# Side-chain swaps in an antibody Fv against a nitrite reductase small subunit

The starting design was an antibody Fv modelled against the small subunit of a Sphingobacterium nitrite reductase, possibly a single domain of it.

Target: MLQWYQVDKTSSYQINQIYEVKAGNHRICIVHDDSGWRAFSRKCPHAGASFVTGWCEGEDLVCSYHRHRFNLNTGKGCSVQGNFIKIYPTRVEDSVLFVGIETSRSFFTQLFK

Starting Fv: VH: QVHLQQSGAELMKPGASVKISCKATGYTVILFKMEWVKQRPGHGLEWLGEIFPKAGTIHYNEKFKGKATFTTDTSSNTAYMQLSSLTSEDSAVYYCSRRTFIAPMAYWGQGTSVTVSS VL: DIVMTQATPSIPVTPGESVSISCRSNKSLLNSYGSNKLYWFLQRPGQSPRLLIFRASNRASGVPDRFSGSGSGTAFTLRISRVEAADVGIYFCLQALELPYTFGAGTKLELK

Predicted starting complex, target first:
Amino acid sequence: MLQWYQVDKTSSYQINQIYEVKAGNHRICIVHDDSGWRAFSRKCPHAGASFVTGWCEGEDLVCSYHRHRFNLNTGKGCSVQGNFIKIYPTRVEDSVLFVGIETSRSFFTQLFK
Amino acid sequence: QVHLQQSGAELMKPGASVKISCKATGYTVILFKMEWVKQRPGHGLEWLGEIFPKAGTIHYNEKFKGKATFTTDTSSNTAYMQLSSLTSEDSAVYYCSRRTFIAPMAYWGQGTSVTVSS
Amino acid sequence: DIVMTQATPSIPVTPGESVSISCRSNKSLLNSYGSNKLYWFLQRPGQSPRLLIFRASNRASGVPDRFSGSGSGTAFTLRISRVEAADVGIYFCLQALELPYTFGAGTKLELK
């Protein structure tokens, strides 16, 4: 079930700068460019470094630690290792950024099982 | 709004050097690649190379290695290209350009004309 | 280096006509994610180049729908329907698959 979490006002974030943020209880990374907002898992799967020290080159997210690349549309790593990162949907309402994160079940659904 | 403002036209003698500036407004220059492009009158476009300060990388087109040198100045939010040992083959319009997420060279400076007299 | 070929250096047109501009590469421009790293630019007289089409077929913001891009791999076409006087200039294709990035030689669109 997709749950939408408020992050912050869009004006809080500089273009093409990666930020580590909270979306509910989830710690994730976000970046904004001319084409929209991207939200993704915080840690590089290779060495566990935070992407907050990384950067974007077009559609590629680059980890600063070993320069591993991940496609921001699909989450696929470009290396032979075949690593992936999670890409989260985003939306903006009234100049506030929201991030959608899949949860296994709502509390209400669990009560009726 | 993204804007790239280049320095004015240059009249140069053979053997001299020239430094072209590209001042960025509307974004922080170190967070994006800056591309440099050469256009001779009536000719096509040639990619000279790129600099990406955040990544610590510079790539030169091998054809122009040693001719062009790229730098940035964070305090003025300005990128520079220096051309050395000028010859008549260096007479051209030179552009700086920045990419977006979807495309290279989405924003262009107005161009800087360099003329090398014989 | 990837060689980009625009075989036609100039196309004379009458306003209202449709025109196609070709661009070929000596290597497939498909990246590992299935995107063609091919871009079209227009340089109007006295102006800097302007992005028209990204990734072979997508119009950039503010580009009229009479411009369309097609093709994949090594062969690409820019189509301009109902050409207007403001469309005159030089059209360049660019590959951005590999460094050095390379442009076609350009195709000049000019009024008859």

All structures and changes in binding described here were computed, not measured. Numbering is sequential along each chain. Binder residues are labelled VH or VL, and unlabelled residues belong to the target.

In the starting pose, CDR-H1 lay along the loop from Gln14 to Gln17, while VH Lys33 formed a salt bridge with Glu57. CDR-H2 covered the strand residues Trp55 and Glu57. CDR-H3 surrounded Asp34 and set VH Phe101 against Asp33, Arg38, Gly58 and Glu59, and VL Tyr33 rested on Asn71. Each design was compared with the reference, the best design up to that point.

## Design 1: VH R99G + Y107R

Predicted affinity decreased sharply with R99G + Y107R, and no reliable pose emerged. In CDR-H3, VH Arg99 had only grazed Gly58, but VH Tyr107 had packed on Asp34 and hydrogen-bonded to it. Losing that ring or loosening the loop with glycine could each have been responsible.

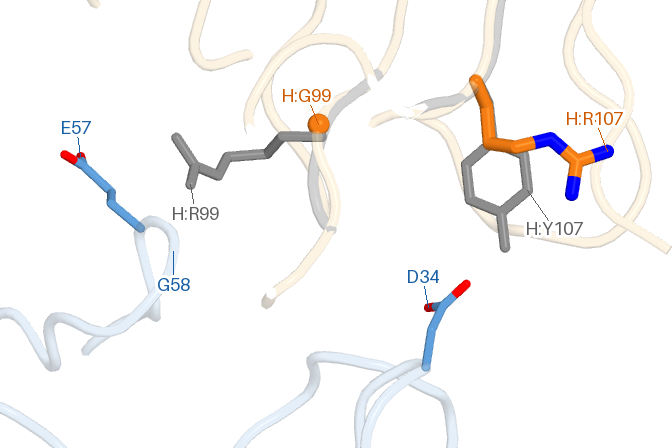
VH R99G + Y107R overlaid on the earlier pose near Asp34, Glu57 and Gly58, with old side chains gray, new ones orange and target residues blue. These views use one predicted model apiece and draw its polar contacts as dashes; the text follows the consensus of the predictions, so the two can differ.

## Design 2: VH Y27M + F52W + F101M

Y27M + F52W + F101M was far inferior by the score. VH Tyr27 had brushed Ile15, VH Phe52 had covered Trp55 and Glu57, and VH Phe101 had sat against Asp33 and Arg38. Two rings became flexible chains and another grew, but without a dependable pose the cause remained open.

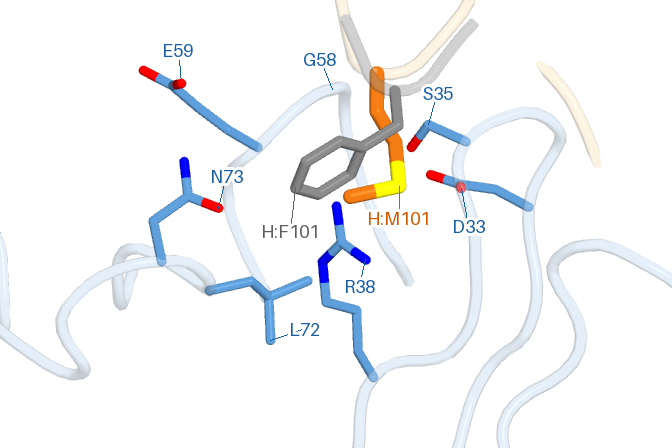
VH F101M laid onto the earlier pose beside Asp33, Arg38 and Glu59.

## Design 3: VH R98P + VL N31D

VH R98P + VL N31D was expected to help, and became the reference. The gain came despite VH Pro98 giving up a salt bridge to Asp34, and VL Asp31, in CDR-L1, bringing a like charge near Glu59.

Asp34 instead gained hydrogen bonds from VH Thr100 and the backbone of VH Phe101. That ring picked up Ser35 and left Gly58, while VH Ala55 lost its backbone bond to Arg67. Proline may have reshaped the base of CDR-H3 favorably, although neither swap was tested alone.

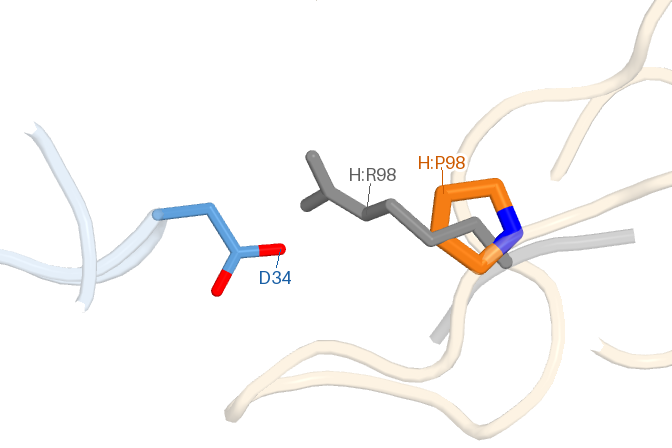
VH R98P shown with Asp34.

## Design 4: VH Y27F + F52L + K54S

Y27F + F52L + K54S was expected to hurt badly and left the pose uncertain. VH Tyr27 lost its hydroxyl, while VH Phe52 and VH Lys54, both of which had packed on Trp55, became smaller. Thinning two contacts with the same indole may have been too much.

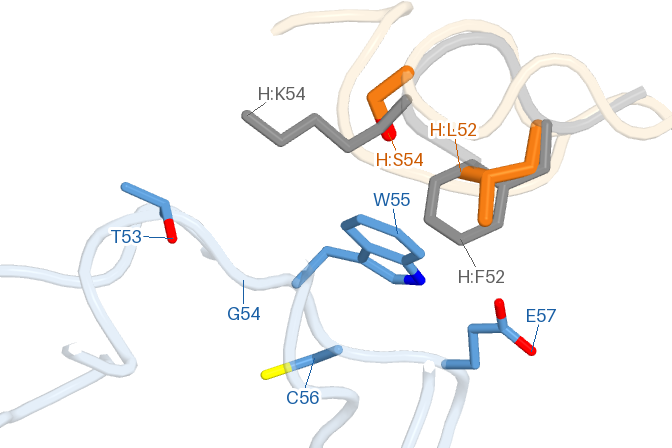
VH F52L + K54S superimposed on the earlier pose around Trp55 and Glu57.

## Design 5: VH Y27S + F52I + F101A

With Y27S + F52I + F101A, predicted affinity fell steeply and the Fv could not be placed with confidence. Three aromatic rings went at once. VH Phe101 had touched Asp33, Ser35, Arg38, Glu59, Leu72 and Asn73, a surface alanine could hardly cover, though the other swaps may have contributed.

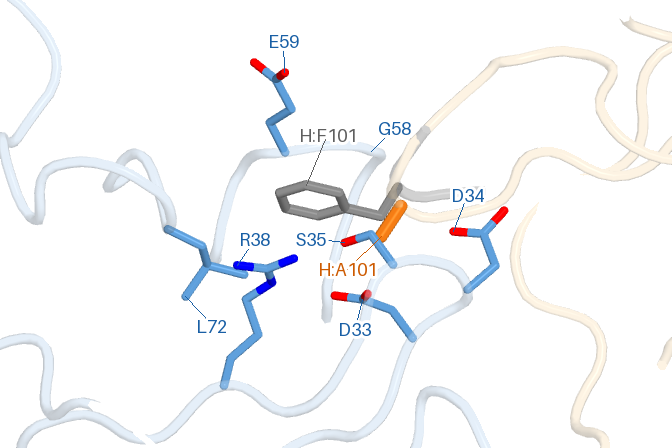
VH F101A overlaid on the earlier pose among Asp33, Ser35, Arg38 and Glu59.

## Design 6: VH F101W

F101W alone scored far below the reference, with no trustworthy pose. VH Phe101 had combined broad packing with a backbone bond to Asp34. The larger indole may not have fitted that arrangement in this sequence background.

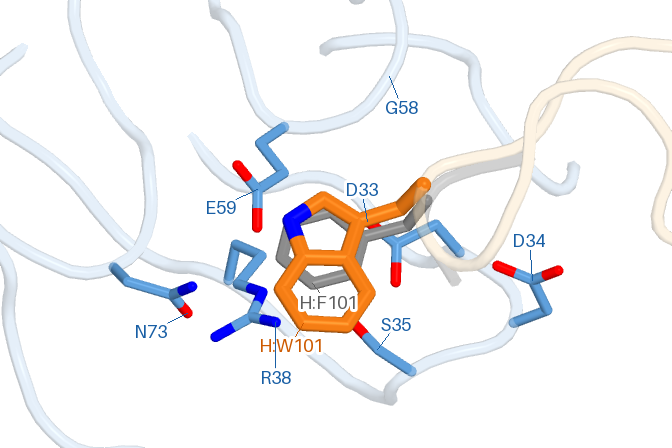
VH F101W near Asp33, Asp34, Arg38 and Glu59.

## Design 7: VH A55D

A large decrease in predicted affinity followed A55D, and the pose became unreliable. VH Ala55, in CDR-H2, had packed on Trp55. A carboxylate was probably a poor partner for that ring, particularly with Glu57 nearby.

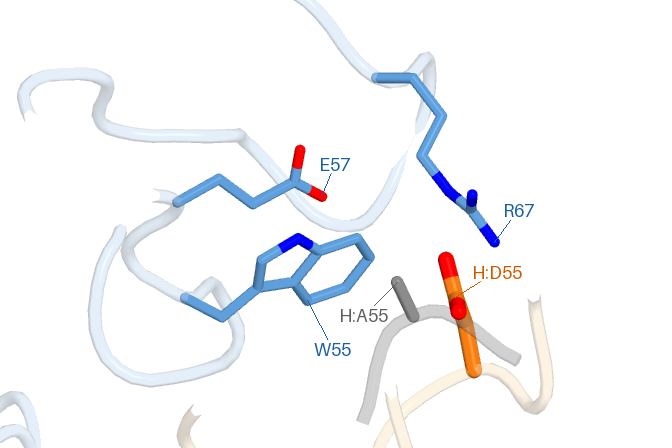
VH A55D laid onto the earlier pose beside Trp55, Glu57 and Arg67.

## Design 8: VH F32T + F52L + F101Y

F32T + F52L + F101Y was superior by the score and was carried forward as the reference. VH Tyr101 kept the backbone bond to Asp34 and the packing on Asp33, Ser35, Arg38 and Glu59. It exchanged packing on Leu72 and Asn73 for a hydrogen bond to Asn73, plausibly a good use of a hydroxyl in this polar patch.

VH Leu52 still reached Trp55 and Glu57, so leucine there did not by itself explain design 4. VH Thr32 kept Asn16 but released Ile15. Elsewhere, VH Thr28 bonded to the Ile15 backbone, VH Ala55 regained Arg67, and VH Leu31 lost its backbone bond to Asn16. No single swap could be credited.

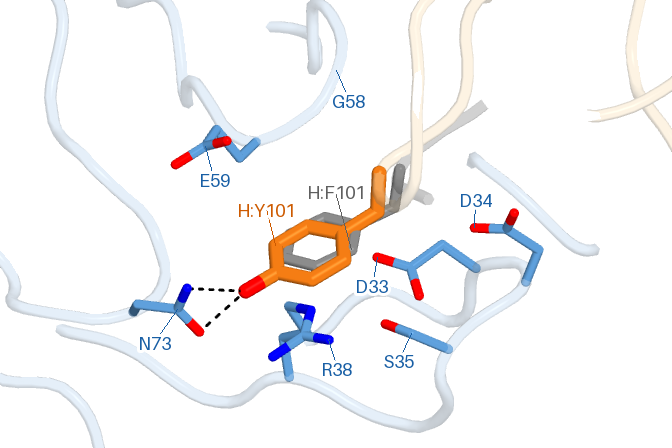
VH F101Y with Asp33, Asp34, Arg38, Glu59 and Asn73.

## Design 9: VL R55M

R55M was expected to hurt severely, and gave no convincing pose. VL Arg55, in CDR-L2, had packed on Glu59 and formed a salt bridge with it. Methionine offered a long chain without the charge, suggesting that the ion pair mattered.

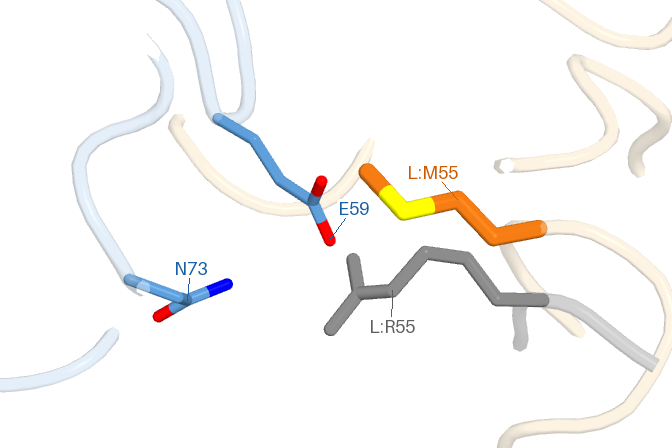
VL R55M next to Glu59 and Asn73.

## Design 10: VH G26P

Predicted affinity increased with G26P, making this the new reference. VH Gly26 had hardly reached Ile15, whereas proline packed on it, and VH Tyr27 now lay against Ile15 and Asn16. The VH Thr28 bond to Ile15 and the VH Thr32 contact with Asn16 were lost. The proline ring probably supplied nonpolar surface for the isoleucine and may also have stiffened CDR-H1.

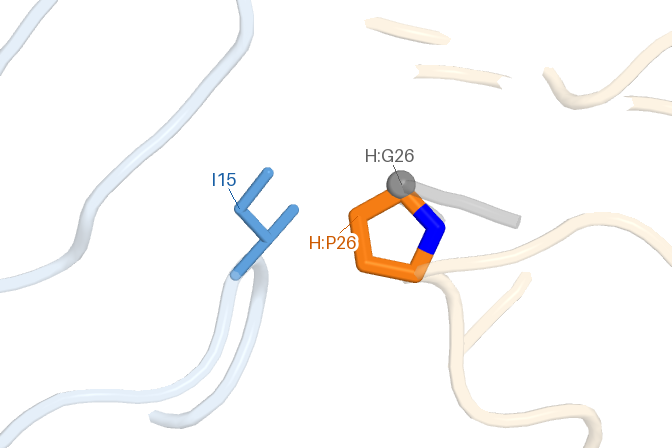
VH G26P beside Ile15.

## Design 11: VL Y33R

Y33R proved far inferior by the score, and no pose was well supported. VL Tyr33 had rested on Asn71. A flexible, charged chain apparently could not stand in for the flat ring.

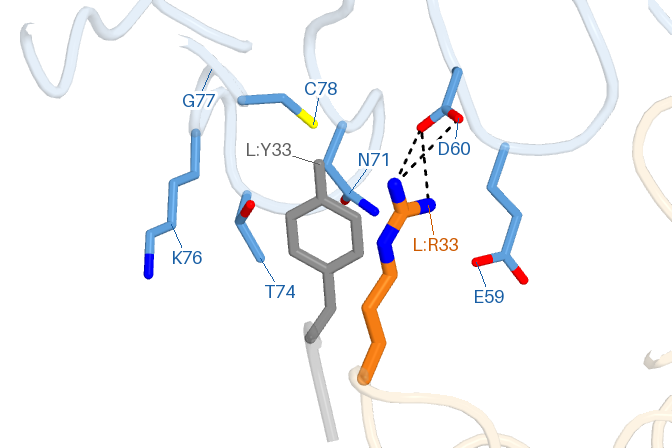
VL Y33R near Asp60, Asn71 and Lys76.

## Design 12: VH Y101V

Y101V lowered predicted affinity greatly and left the placement in doubt. Short, branched valine probably could not span Asp33, Ser35, Arg38 and Glu59 as VH Tyr101 had.

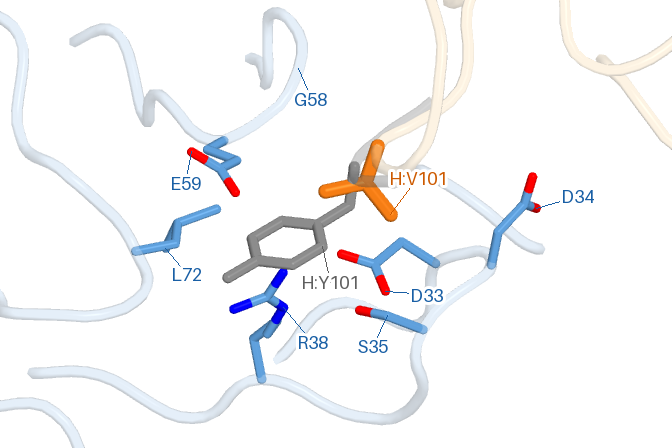
VH Y101V among Asp33, Ser35, Arg38 and Glu59.

## Design 13: VL Y33E

The score dropped heavily for Y33E, again without a reliable pose. Both charges had now fared poorly in place of VL Tyr33. This pointed to the lost ring on Asn71 more than to the sign of the charge.

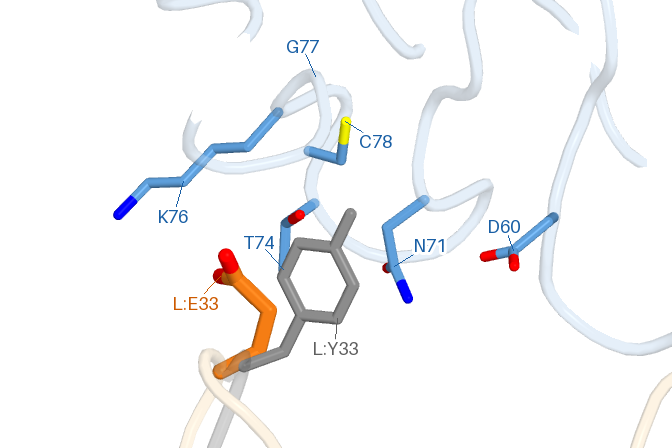
VL Y33E overlaid on the earlier pose near Asp60, Asn71 and Lys76.

## Design 14: VH P98R + Y101W + VL Y33R

VH P98R + Y101W + VL Y33R was expected to hurt greatly, and the Fv adopted a different pose. VH Arg98, replacing a proline with no steady contact, bonded to Gln17 instead of returning to Asp34. VH Trp101 left Ser35, Arg38 and Glu59 for a site including Ile18, Val31, Phe40, Trp55 and Leu61. It also hydrogen-bonded to Asp33 and, backbone to backbone, to Asn16 and Cys56.

VL Arg33 traded Asn71 for a salt bridge to Asp60, but came close to Arg69. Extensive new contacts evidently did not make up for the abandoned arrangement.

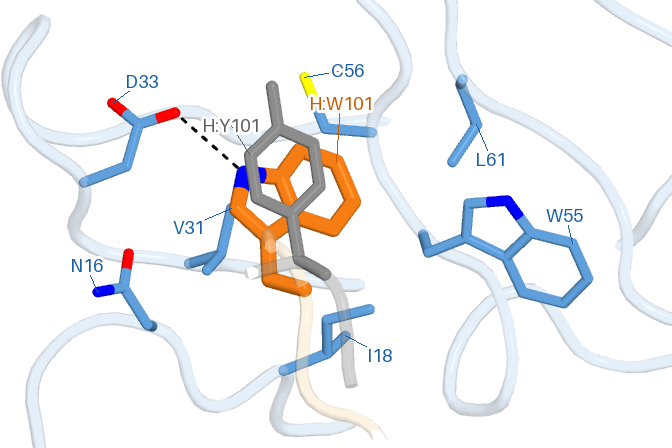
VH Y101W with Asn16, Ile18, Val31, Asp33 and Trp55, the old binder laid onto the new pose.

## Design 15: VH A55S + Y101W + VL R55K

Predicted affinity decreased markedly for VH A55S + Y101W + VL R55K, and the pose was unresolved. The swaps made the Trp55 contact more polar, enlarged the ring beside Arg38 and shortened the partner of Glu59. Their effects could not be separated.

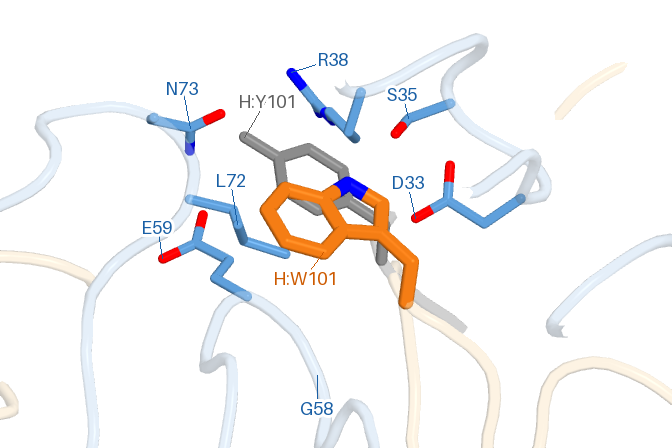
VH Y101W near Asp33, Ser35, Arg38 and Glu59.

## Design 16: VH L52F + Y101W + VL R55K

VH L52F + Y101W + VL R55K left predicted affinity about level, and the reference was kept. VH Phe52 covered Trp55 and Glu57, where leucine by then touched only Glu57. VH Trp101 shifted onto Val31, His32, Asp33, Arg38 and Gly58, and its backbone bond moved from Asp34 to Asp33. VL Lys55 kept the Glu59 salt bridge without the packing.

VH Pro26 lost Ile15 and VH Tyr27 lost Asn16, but VL Asp31 no longer sat near Glu59. Gains and losses may have cancelled. Tryptophan was therefore tolerable in this combination, which differed from design 15 only at VH positions 52 and 55.

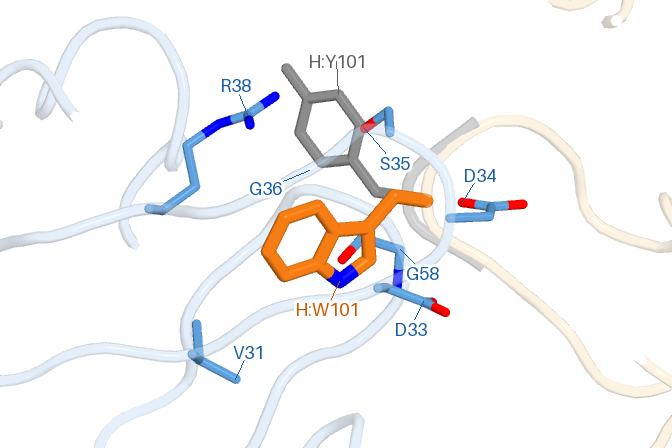
VH Y101W with Val31, Asp33, Asp34, Arg38 and Gly58.

## The final design

Design 10 was the best overall, far superior to the start by the score and with a confidently predicted interface. It carried VH G26P + F32T + F52L + R98P + F101Y and VL N31D.

Final Fv: VH: QVHLQQSGAELMKPGASVKISCKATPYTVILTKMEWVKQRPGHGLEWLGEILPKAGTIHYNEKFKGKATFTTDTSSNTAYMQLSSLTSEDSAVYYCSPRTYIAPMAYWGQGTSVTVSS VL: DIVMTQATPSIPVTPGESVSISCRSNKSLLDSYGSNKLYWFLQRPGQSPRLLIFRASNRASGVPDRFSGSGSGTAFTLRISRVEAADVGIYFCLQALELPYTFGAGTKLELK

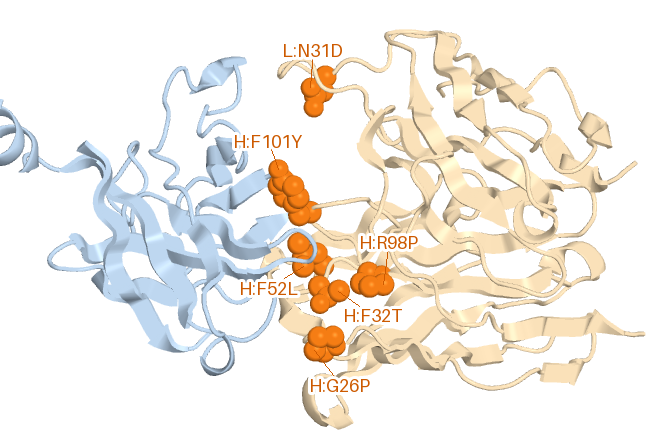
The final complex, with the target pale blue, the binder pale orange and side chains that differ from the start as orange spheres.

## What this target wants from a binder

The predictions favored an aromatic ring at VH 101 against Asp33, Ser35, Arg38 and Glu59. Tyrosine or phenylalanine served, valine did not, and tryptophan broke even in only one combination. Asp34 was held by hydrogen bonds from VH Thr100, VH Tyr107 and the backbones of VH Tyr101 and VH Ile102, without needing the original salt bridge.

The other acidic contacts were met by positive partners: VH Lys33 for Glu57, and VL Lys37 and VL Arg55 for Glu59. Computed binding also favored proline at VH 26 against Ile15, small nonpolar alanine at VH 55 against Trp55, and tyrosine at VL 33 against Asn71. Leucine and phenylalanine were both accepted at VH 52.

The clearest changes to avoid, by these predictions, were removing the charge at VL 55, introducing one at VL 33, placing an acid at VH 55 and shrinking VH 101. Every design that replaced VH Tyr27 or VH Tyr107 also scored poorly, though always alongside other swaps.